Student: The target is a DUF421 domain-containing protein from Paenibacillaceae.

Target sequence: MSETIVKLSQNNALMVEQLRQKGLSDEQIVNDAIARTLPVDDSMFEFDYNELSNFVEQELSTLQSALRDGYQIKYNTIRGIRCWILIVFEQDPVLVFDAGKEAVYATLNKTQQQQLQQVLSHGWQLSVLNEETGEIVIKPIG

Starting antibody Fv: VH: QVQLQQSGAELMKPGASVKISCKATGYTYPTNAMEWVKQRPGHGLEWIGEISFSFKLPNYNEKFKGKATFTADTSSNTAYMQLSSLTSEDSAVYYCARPLIRHPYDYYYWGQGTSVTVSS VL: DIKMTQSPSSMYASLGERVTITCKASQDIDNFLSWFQQKPGKSPKTLIYRASTLEDGVPSRFSGSGSGQDYSLTISSLEYEDMGIYYCLQDNRSPFTFGSGTKLEIK

In silico complex, binder last:
């Protein structure tokens, strides 16, 4: 299972999830990426979906596998983790940018924690602060 | 659309405390943070820190730990900054600012400022 | 802490002149750089974020450029309404830090 999970860049993962939130099916995402007919992003994120179309020109099977079987993000950043949580769970987490103390705080139920854990890049660790409330923290490993 | 309304000017004595409010209205995108910034007359801008509305977790610039204390009232969408043990060095205009997400970056919208004057 | 070195600290310029203000970060800030304008007696207002992206309603004579550690704000043709103080901000790492400001005055 994990050995077959493909990796997406953070930006491609965010674009895929924003398109899902906009209501596109996974088939529509693939077909419209190939055709370069993805909609103009009218969200606060202002993604340029031509980047996803460029990716598909070289990595179609990777995108198809990611949509079908899930993905892991190759390299997360604090703001990228925030953005993923905001897009997928509609929650704006709390960020700590201090060097050596970097962290993302959120309140996620167990299902949401599992979803985030699946995509979170290897350099980041999710820890549960309070199992009853679902308060969690995500920090760099090291 | 986003508006940040700060409380009015304060004239304070040395050693006192002051509490500044910043109320956000017109917010259409979820953000959790409020930033606080200090500007002494004729000087530059200095980041004091931030607080989240959801977790009410402050993050302070080390220079202001012990000087500034952040709180927030989620129901009124209002953030507060208290400055303690006031000295003449605390005389400044204090701004709140709110980040709006422009992935992967942030855009800041600013309050009108609150002047604090500390006199003997 | 990331130091933002902004220059010049002040300048006089004529109407229609091209003006350039620079900020240098002590380390790579990956385009986490904003430019603000503060007119006399007013709060700061965002002109540019992401180093080069113009905020809605900002005149097209303003532009931002740069990457890594070196960033610039340019006004292609100076107008009277551009008088004020300009600041850069890095928000790549806490503490977030501003440049020291550039006071722009018009002859």
């Amino acid at each position: 299972m994990s050995e077959t999970i493909v990796k997406l860049s953070q930006n491609n993962a965010l674009m895929v999830e924003q398109l899902r939130q906009k209501g596109l099916s996974d088939e529509q995402i693939v077909n419209d990426a190939i055709a370069r007919t993805l909609p103009v992003d009218d969200s606060m994120f202002e993604f340029d979906y031509n980047e996803l179309s460029n990716f598909v020109e070289q990595e179609l099977s990777t995108l198809q596998s990611a949509l079908r079987d899930g993905y892991q993000i190759k390299y997360n950043t604090i703001r990228g983790i925030r953005c993923w949580i905001l897009i997928v769970f509609e929650q704006d987490p709390v960020l700590v940018f201090d060097a050596g103390k970097e962290a993302v705080y959120a309140t996620l139920n167990k299902t949401q924690q599992q979803q985030l854990q699946q995509v979170l890049s290897h350099g980041w660790q999710l820890s549960v602060l309070n199992e009853e409330t679902g308060e969690i923290v995500i920090k760099p490993i090291g | 659309q986003v508006q940040l309304q700060q409380s009015g000017a304060e004239l304070m004595k040395p050693g006192a405390s002051v509490k500044i409010s910043c109320k956000a209205t017109g917010y259409t995108y979820p953000t959790n943070a409020m930033e606080w910034v200090k500007q002494r007359p004729g000087h530059g801008l200095e980041w004091i820190g931030e607080i989240s509305f959801s977790f009410k977790l402050p993050n302070y610039n080390e220079k202001f730990k012990g000087k500034a204390t952040f709180t927030a009232d989620t129901s009124s969408n209002t953030a507060y900054m208290q400055l303690s043990s006031l000295t003449s060095e605390d005389s400044a205009v204090y701004y709140c600012a709110r980040p709006l997400i422009r992935h992967p970056y942030d855009y800041y919208y600013w309050g009108q400022g609150t002047s604090v004057t500390v006199s003997s | 802490d990331i130091k933002m070195t902004q220059s010049p600290s002040s300048m006089y310029a004529s109407l229609g002149e091209r003006v350039t203000i620079t900020c240098k970060a002590s380390q790579d800030i990956d385009n986490f750089l904003s430019w603000f304008q503060q007119k006399p007696g007013k709060s700061p207002k965002t002109l540019i974020y992401r180093a080069s992206t113009l905020e809605d309603g900002v005149p097209s004579r303003f532009s931002g450029s740069g990457s890594g550690q070196d960033y610039s704000l340019t006004i292609s043709s100076l107008e009277y309404e551009d008088m004020g103080i300009y600041y850069c901000l890095q928000d790549n790492r806490s503490p977030f830090t501003f440049g020291s400001g550039t006071k722009l005055e018009i002859k």

Tutor: None of these binders has been made or assayed; all structures and binding effects are predictions.

Student: Numbering each chain sequentially, what does T to I at position 31 of VH do?

Tutor: The predicted effect is negative, so the starting design remains the reference. In CDR-H1, VH T31 only grazes target D92. The mutant has no reliable pose, which leaves the cause uncertain.

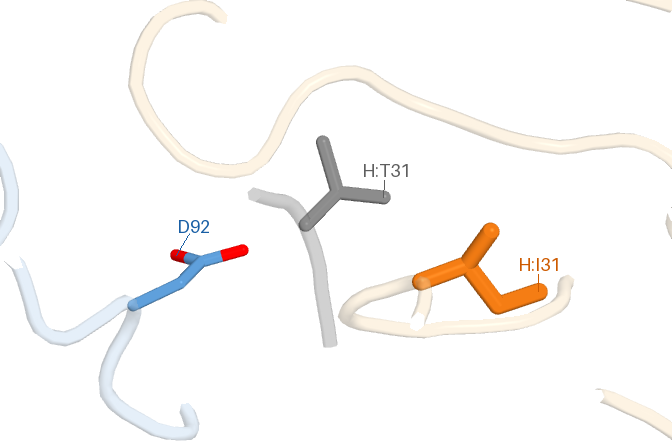
T to I at VH position 31, overlaid on the reference pose near target D92, with the old side chain gray, the new one orange and the target blue. The close-ups each come from a single predicted structure, whose polar contacts are dashed; the discussion ignores those that don't recur across predictions.

Student: And H to G at position 103 of VH?

Tutor: The modelled interface improves, and this mutant becomes the reference. The CDR-H3 histidine rests against target L14, F47 and C83; glycine gives up those contacts but forms a backbone-to-backbone hydrogen bond with target F45. Its small size and flexibility may let the main chain approach. Elsewhere, VH N59 gains a hydrogen bond to target D98, VH P104 reaches target L14 and VL F32 meets target T77, while VH F55 loses target A106 and E135.

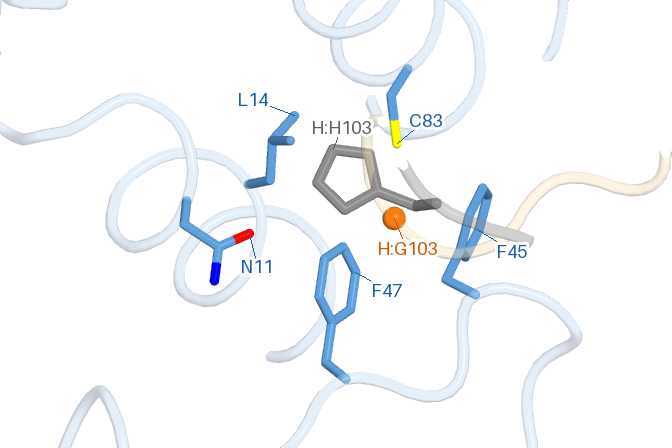
H to G at VH position 103, with target L14, F45, F47 and C83.

Student: Next door, what about P to L at position 104 of VH?

Tutor: Predicted affinity rises, and the replacement joins VH G103 in the reference. Proline touches target L14, whereas leucine lies against C83 in a target helix. VH G103 gains a backbone hydrogen bond with target M44, and VH F55 recovers target A106 and E135, although contacts with target E46, R79 and T77 are lost. Leucine plausibly suits the nonpolar cysteine, and removing proline may free the loop.

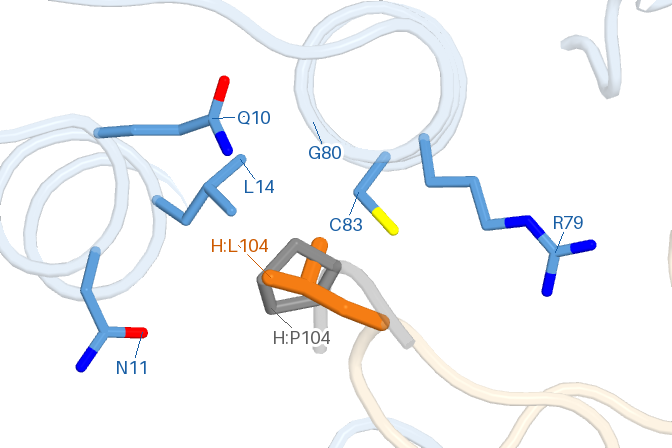
P to L at VH position 104, with target L14, R79, G80 and C83.

Student: How does S to V at position 52 of VH fare?

Tutor: The modelled interface deteriorates sharply, so serine stays. Both side chains contact target V94 from CDR-H2, but the mutant loses hydrogen bonds from VH N32 to the target D92 backbone and from VL Y49 to target E46, plus the contact of VH F55 with target E135. Branched valine may be too bulky here, shifting the whole fit.

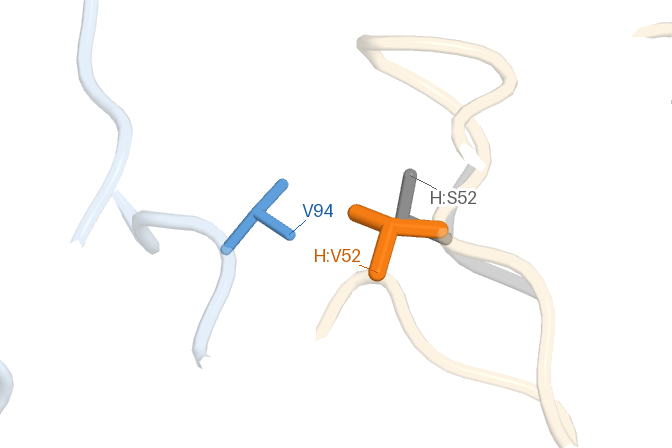
S to V at VH position 52, with target V94.

Student: What happens with P to L at position 30 of VH?

Tutor: It is predicted to be neutral, and the reference stands. This CDR-H1 proline skims target L86 and D92, and leucine skims only D92. Neither seems to contribute much.

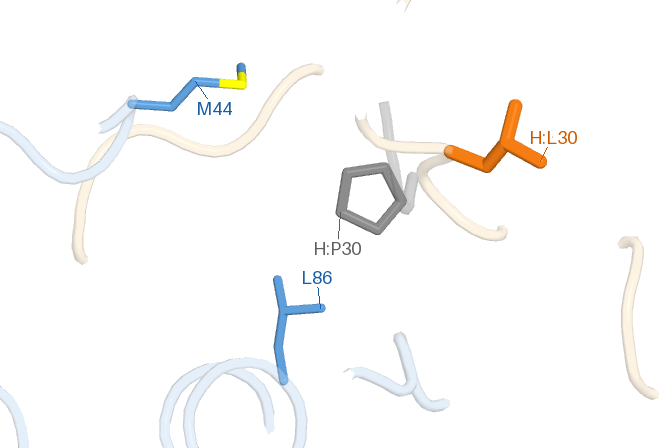
P to L at VH position 30, with target M44 and L86.

Student: And L to V at position 57 of VH?

Tutor: Predicted affinity is about the same, and the replacement is not kept. In CDR-H2, leucine leans on target Y105, while the shorter valine makes no consistent contact. Leucine's contact apparently adds little.

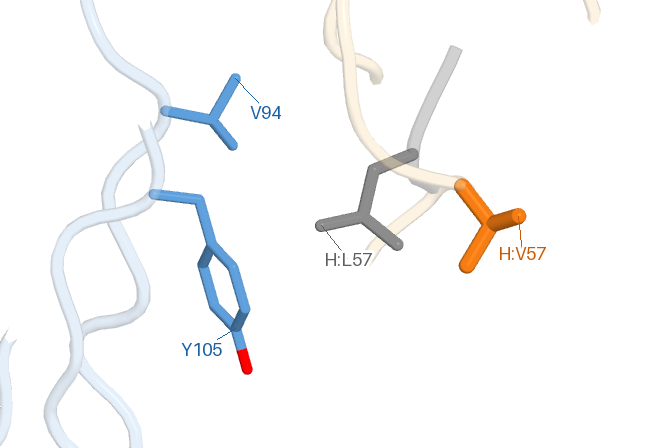
L to V at VH position 57, with target V94 and Y105.

Student: What about F to Y at position 32 of VL?

Tutor: The predicted effect is neutral, so phenylalanine stays. Either CDR-L1 ring lies against target R79, as aromatic rings often do with arginine, and the added hydroxyl finds no evident partner.

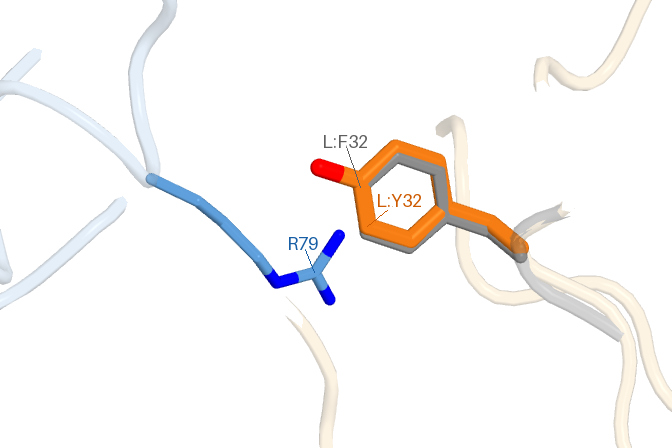
F to Y at VL position 32, with target R79.

Student: What does S to M at position 54 of VH do?

Tutor: Predicted affinity falls, and the reference is unchanged. The CDR-H2 serine brushes target D92 and V94; methionine brushes only D92. Such faint contacts explain little, though a long side chain may be hard to accommodate here.

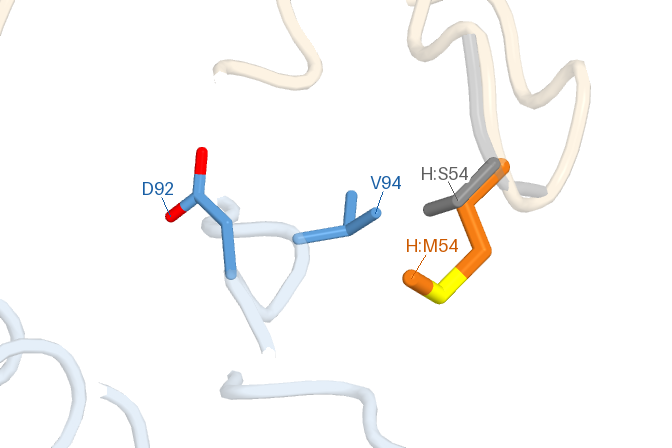
S to M at VH position 54, with target D92 and V94.

Student: And L to M at position 57 of VH?

Tutor: This is predicted to be beneficial, and VH M57 enters the reference. Like leucine, methionine contacts Y105 on a target strand, so no new partner explains the gain. Its longer, flexible side chain may settle better against the ring, which valine does not steadily reach.

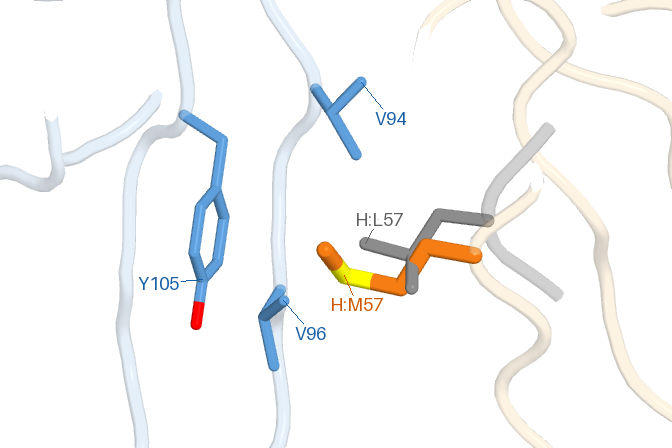
L to M at VH position 57, with target V94, V96 and Y105.

Student: How about R to Y at position 93 of VL?

Tutor: The modelled interface deteriorates, so arginine is retained. It forms a salt bridge from CDR-L3 to target E102, whereas uncharged tyrosine merely grazes target F97. The hydrogen bond between VH N59 and target D98 also disappears. Losing the charge pair is the likely cost.

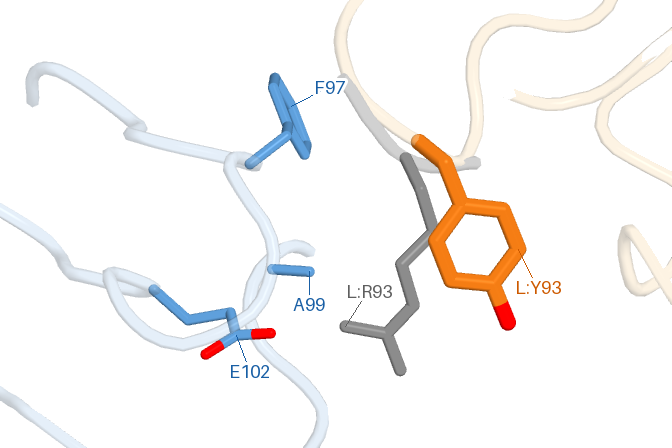
R to Y at VL position 93, with target F97, A99 and E102.

Student: What comes of S to N at position 54 of VH?

Tutor: The predicted effect is negative, and serine stays. Serine just brushes target V94 in this reference; asparagine adds a hydrogen bond to the target D92 backbone, but VH Y29 loses target L86. Together with methionine, this suggests that a larger side chain fits poorly, polar or not.

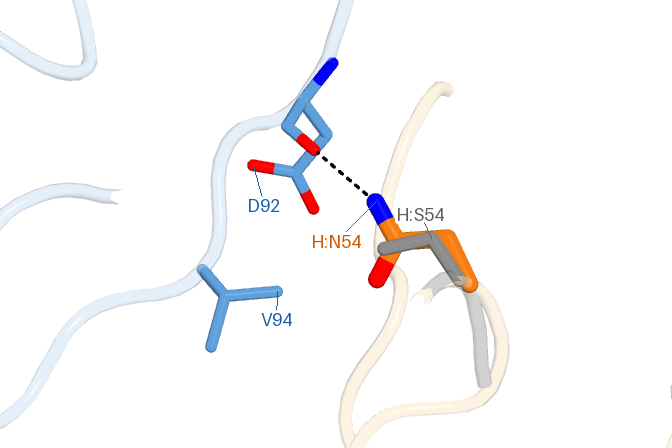
S to N at VH position 54, with target D92 and V94.

Student: And I to Q at position 101 of VH?

Tutor: Predicted affinity falls steeply, so the reference holds. The CDR-H3 isoleucine nestles against target M44, F45 and R82. Glutamine keeps the latter two and hydrogen-bonds to R82, while VH R102 picks up target M44. However, VH G103 loses its bond to target M44, VH N59 its bond to target D98, and VH Y29 its contact with target L86. A polar amide probably suits this largely hydrophobic patch badly.

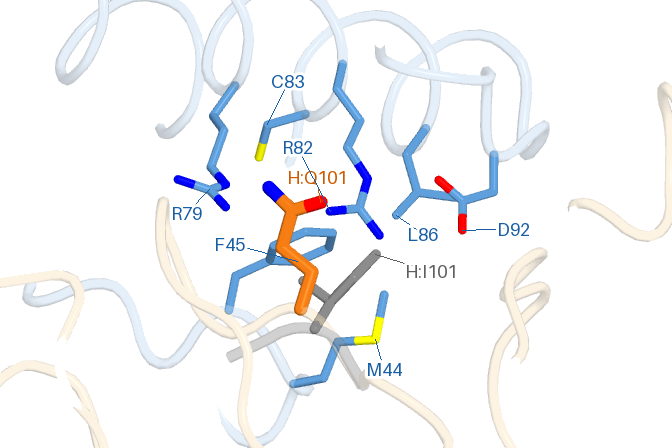
I to Q at VH position 101, with target M44, F45, R82 and L86.

Student: What about I to Y at position 101 of VH?

Tutor: It is predicted to be deleterious, and isoleucine remains. Tyrosine keeps target M44 and R82, reaches L86 and hydrogen-bonds to D92, but loses F45. The bond from VH N59 to target D98 goes too. Both replacements suggest that a compact nonpolar fit matters more here than an extra hydrogen bond.

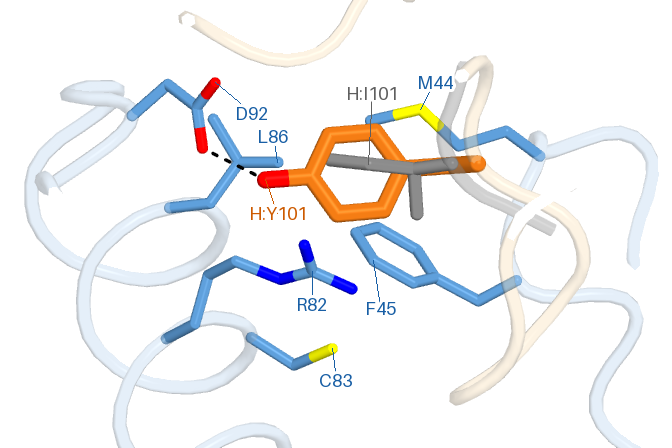
I to Y at VH position 101, with target M44, F45, R82, L86 and D92.

Student: And S to E at position 94 of VL?

Tutor: The modelled interface deteriorates, so this replacement is dropped. The CDR-L3 serine touches target F97 and D98, with a backbone-to-backbone hydrogen bond to F97 and another hydrogen bond to D98. Glutamate still touches F97 and bonds to its backbone, but loses D98, as does VH N59. Repulsion between the two carboxylates is a plausible cause.

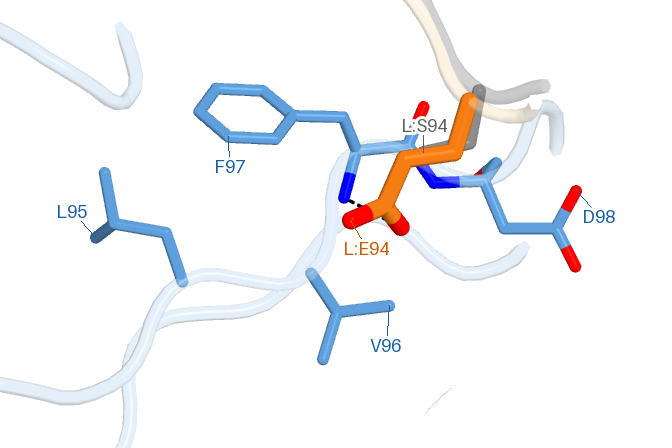
S to E at VL position 94, with target F97 and D98.

Student: What does F to I at position 55 of VH do?

Tutor: Predicted affinity falls, and phenylalanine stays. Its ring spreads from CDR-H2 across target V94, Y105, A106 and E135, all on strands. Isoleucine keeps only V94, and VH Y29 loses target L86. This surface seems to need breadth as well as hydrophobicity.

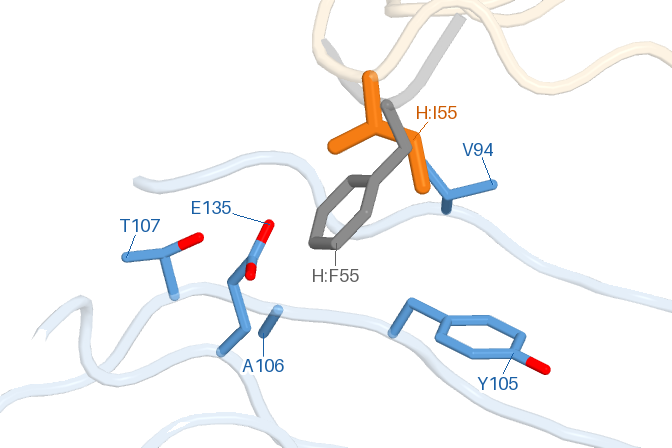
F to I at VH position 55, with target V94, Y105, A106 and E135.

Student: Which design is best overall?

Tutor: The reference carrying three VH replacements: H to G at position 103, P to L at position 104 and L to M at position 57. Its modelled interface is confident and far better than the starting one.

Final sequence: VH: QVQLQQSGAELMKPGASVKISCKATGYTYPTNAMEWVKQRPGHGLEWIGEISFSFKMPNYNEKFKGKATFTADTSSNTAYMQLSSLTSEDSAVYYCARPLIRGLYDYYYWGQGTSVTVSS VL: DIKMTQSPSSMYASLGERVTITCKASQDIDNFLSWFQQKPGKSPKTLIYRASTLEDGVPSRFSGSGSGQDYSLTISSLEYEDMGIYYCLQDNRSPFTFGSGTKLEIK

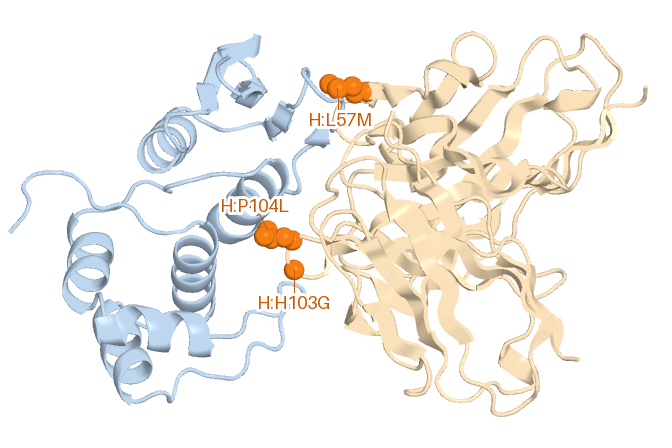
The final complex, with the target pale blue, the binder pale orange and side chains that differ from the start as orange spheres.

Student: So what does this target want from a binder?

Tutor: The predictions favor compact, nonpolar VH I101 against target M44, F45 and R82, flexible VH G103 beside the target M44 backbone, and aliphatic VH L104 on target C83. The target's strands suit a broad ring at VH 55 and methionine at VH 57, with small serines at VH 52 and 54.

Polar contacts complete the modelled interface: VH D106 pairs with target R79 and R82, VL D91 with target R79, and VL R93 with target E102. VH N32 hydrogen-bonds to target D92, and VL S94 and VH N59 to target D98. VH 30 and VL 32 tolerate the replacements tried.

The predictions argue against enlarging VH 52 or 54, shrinking VH 55, putting glutamine or tyrosine at VH 101, removing the charge at VL 93, placing an acid at VL 94 and, less certainly, using isoleucine at VH 31.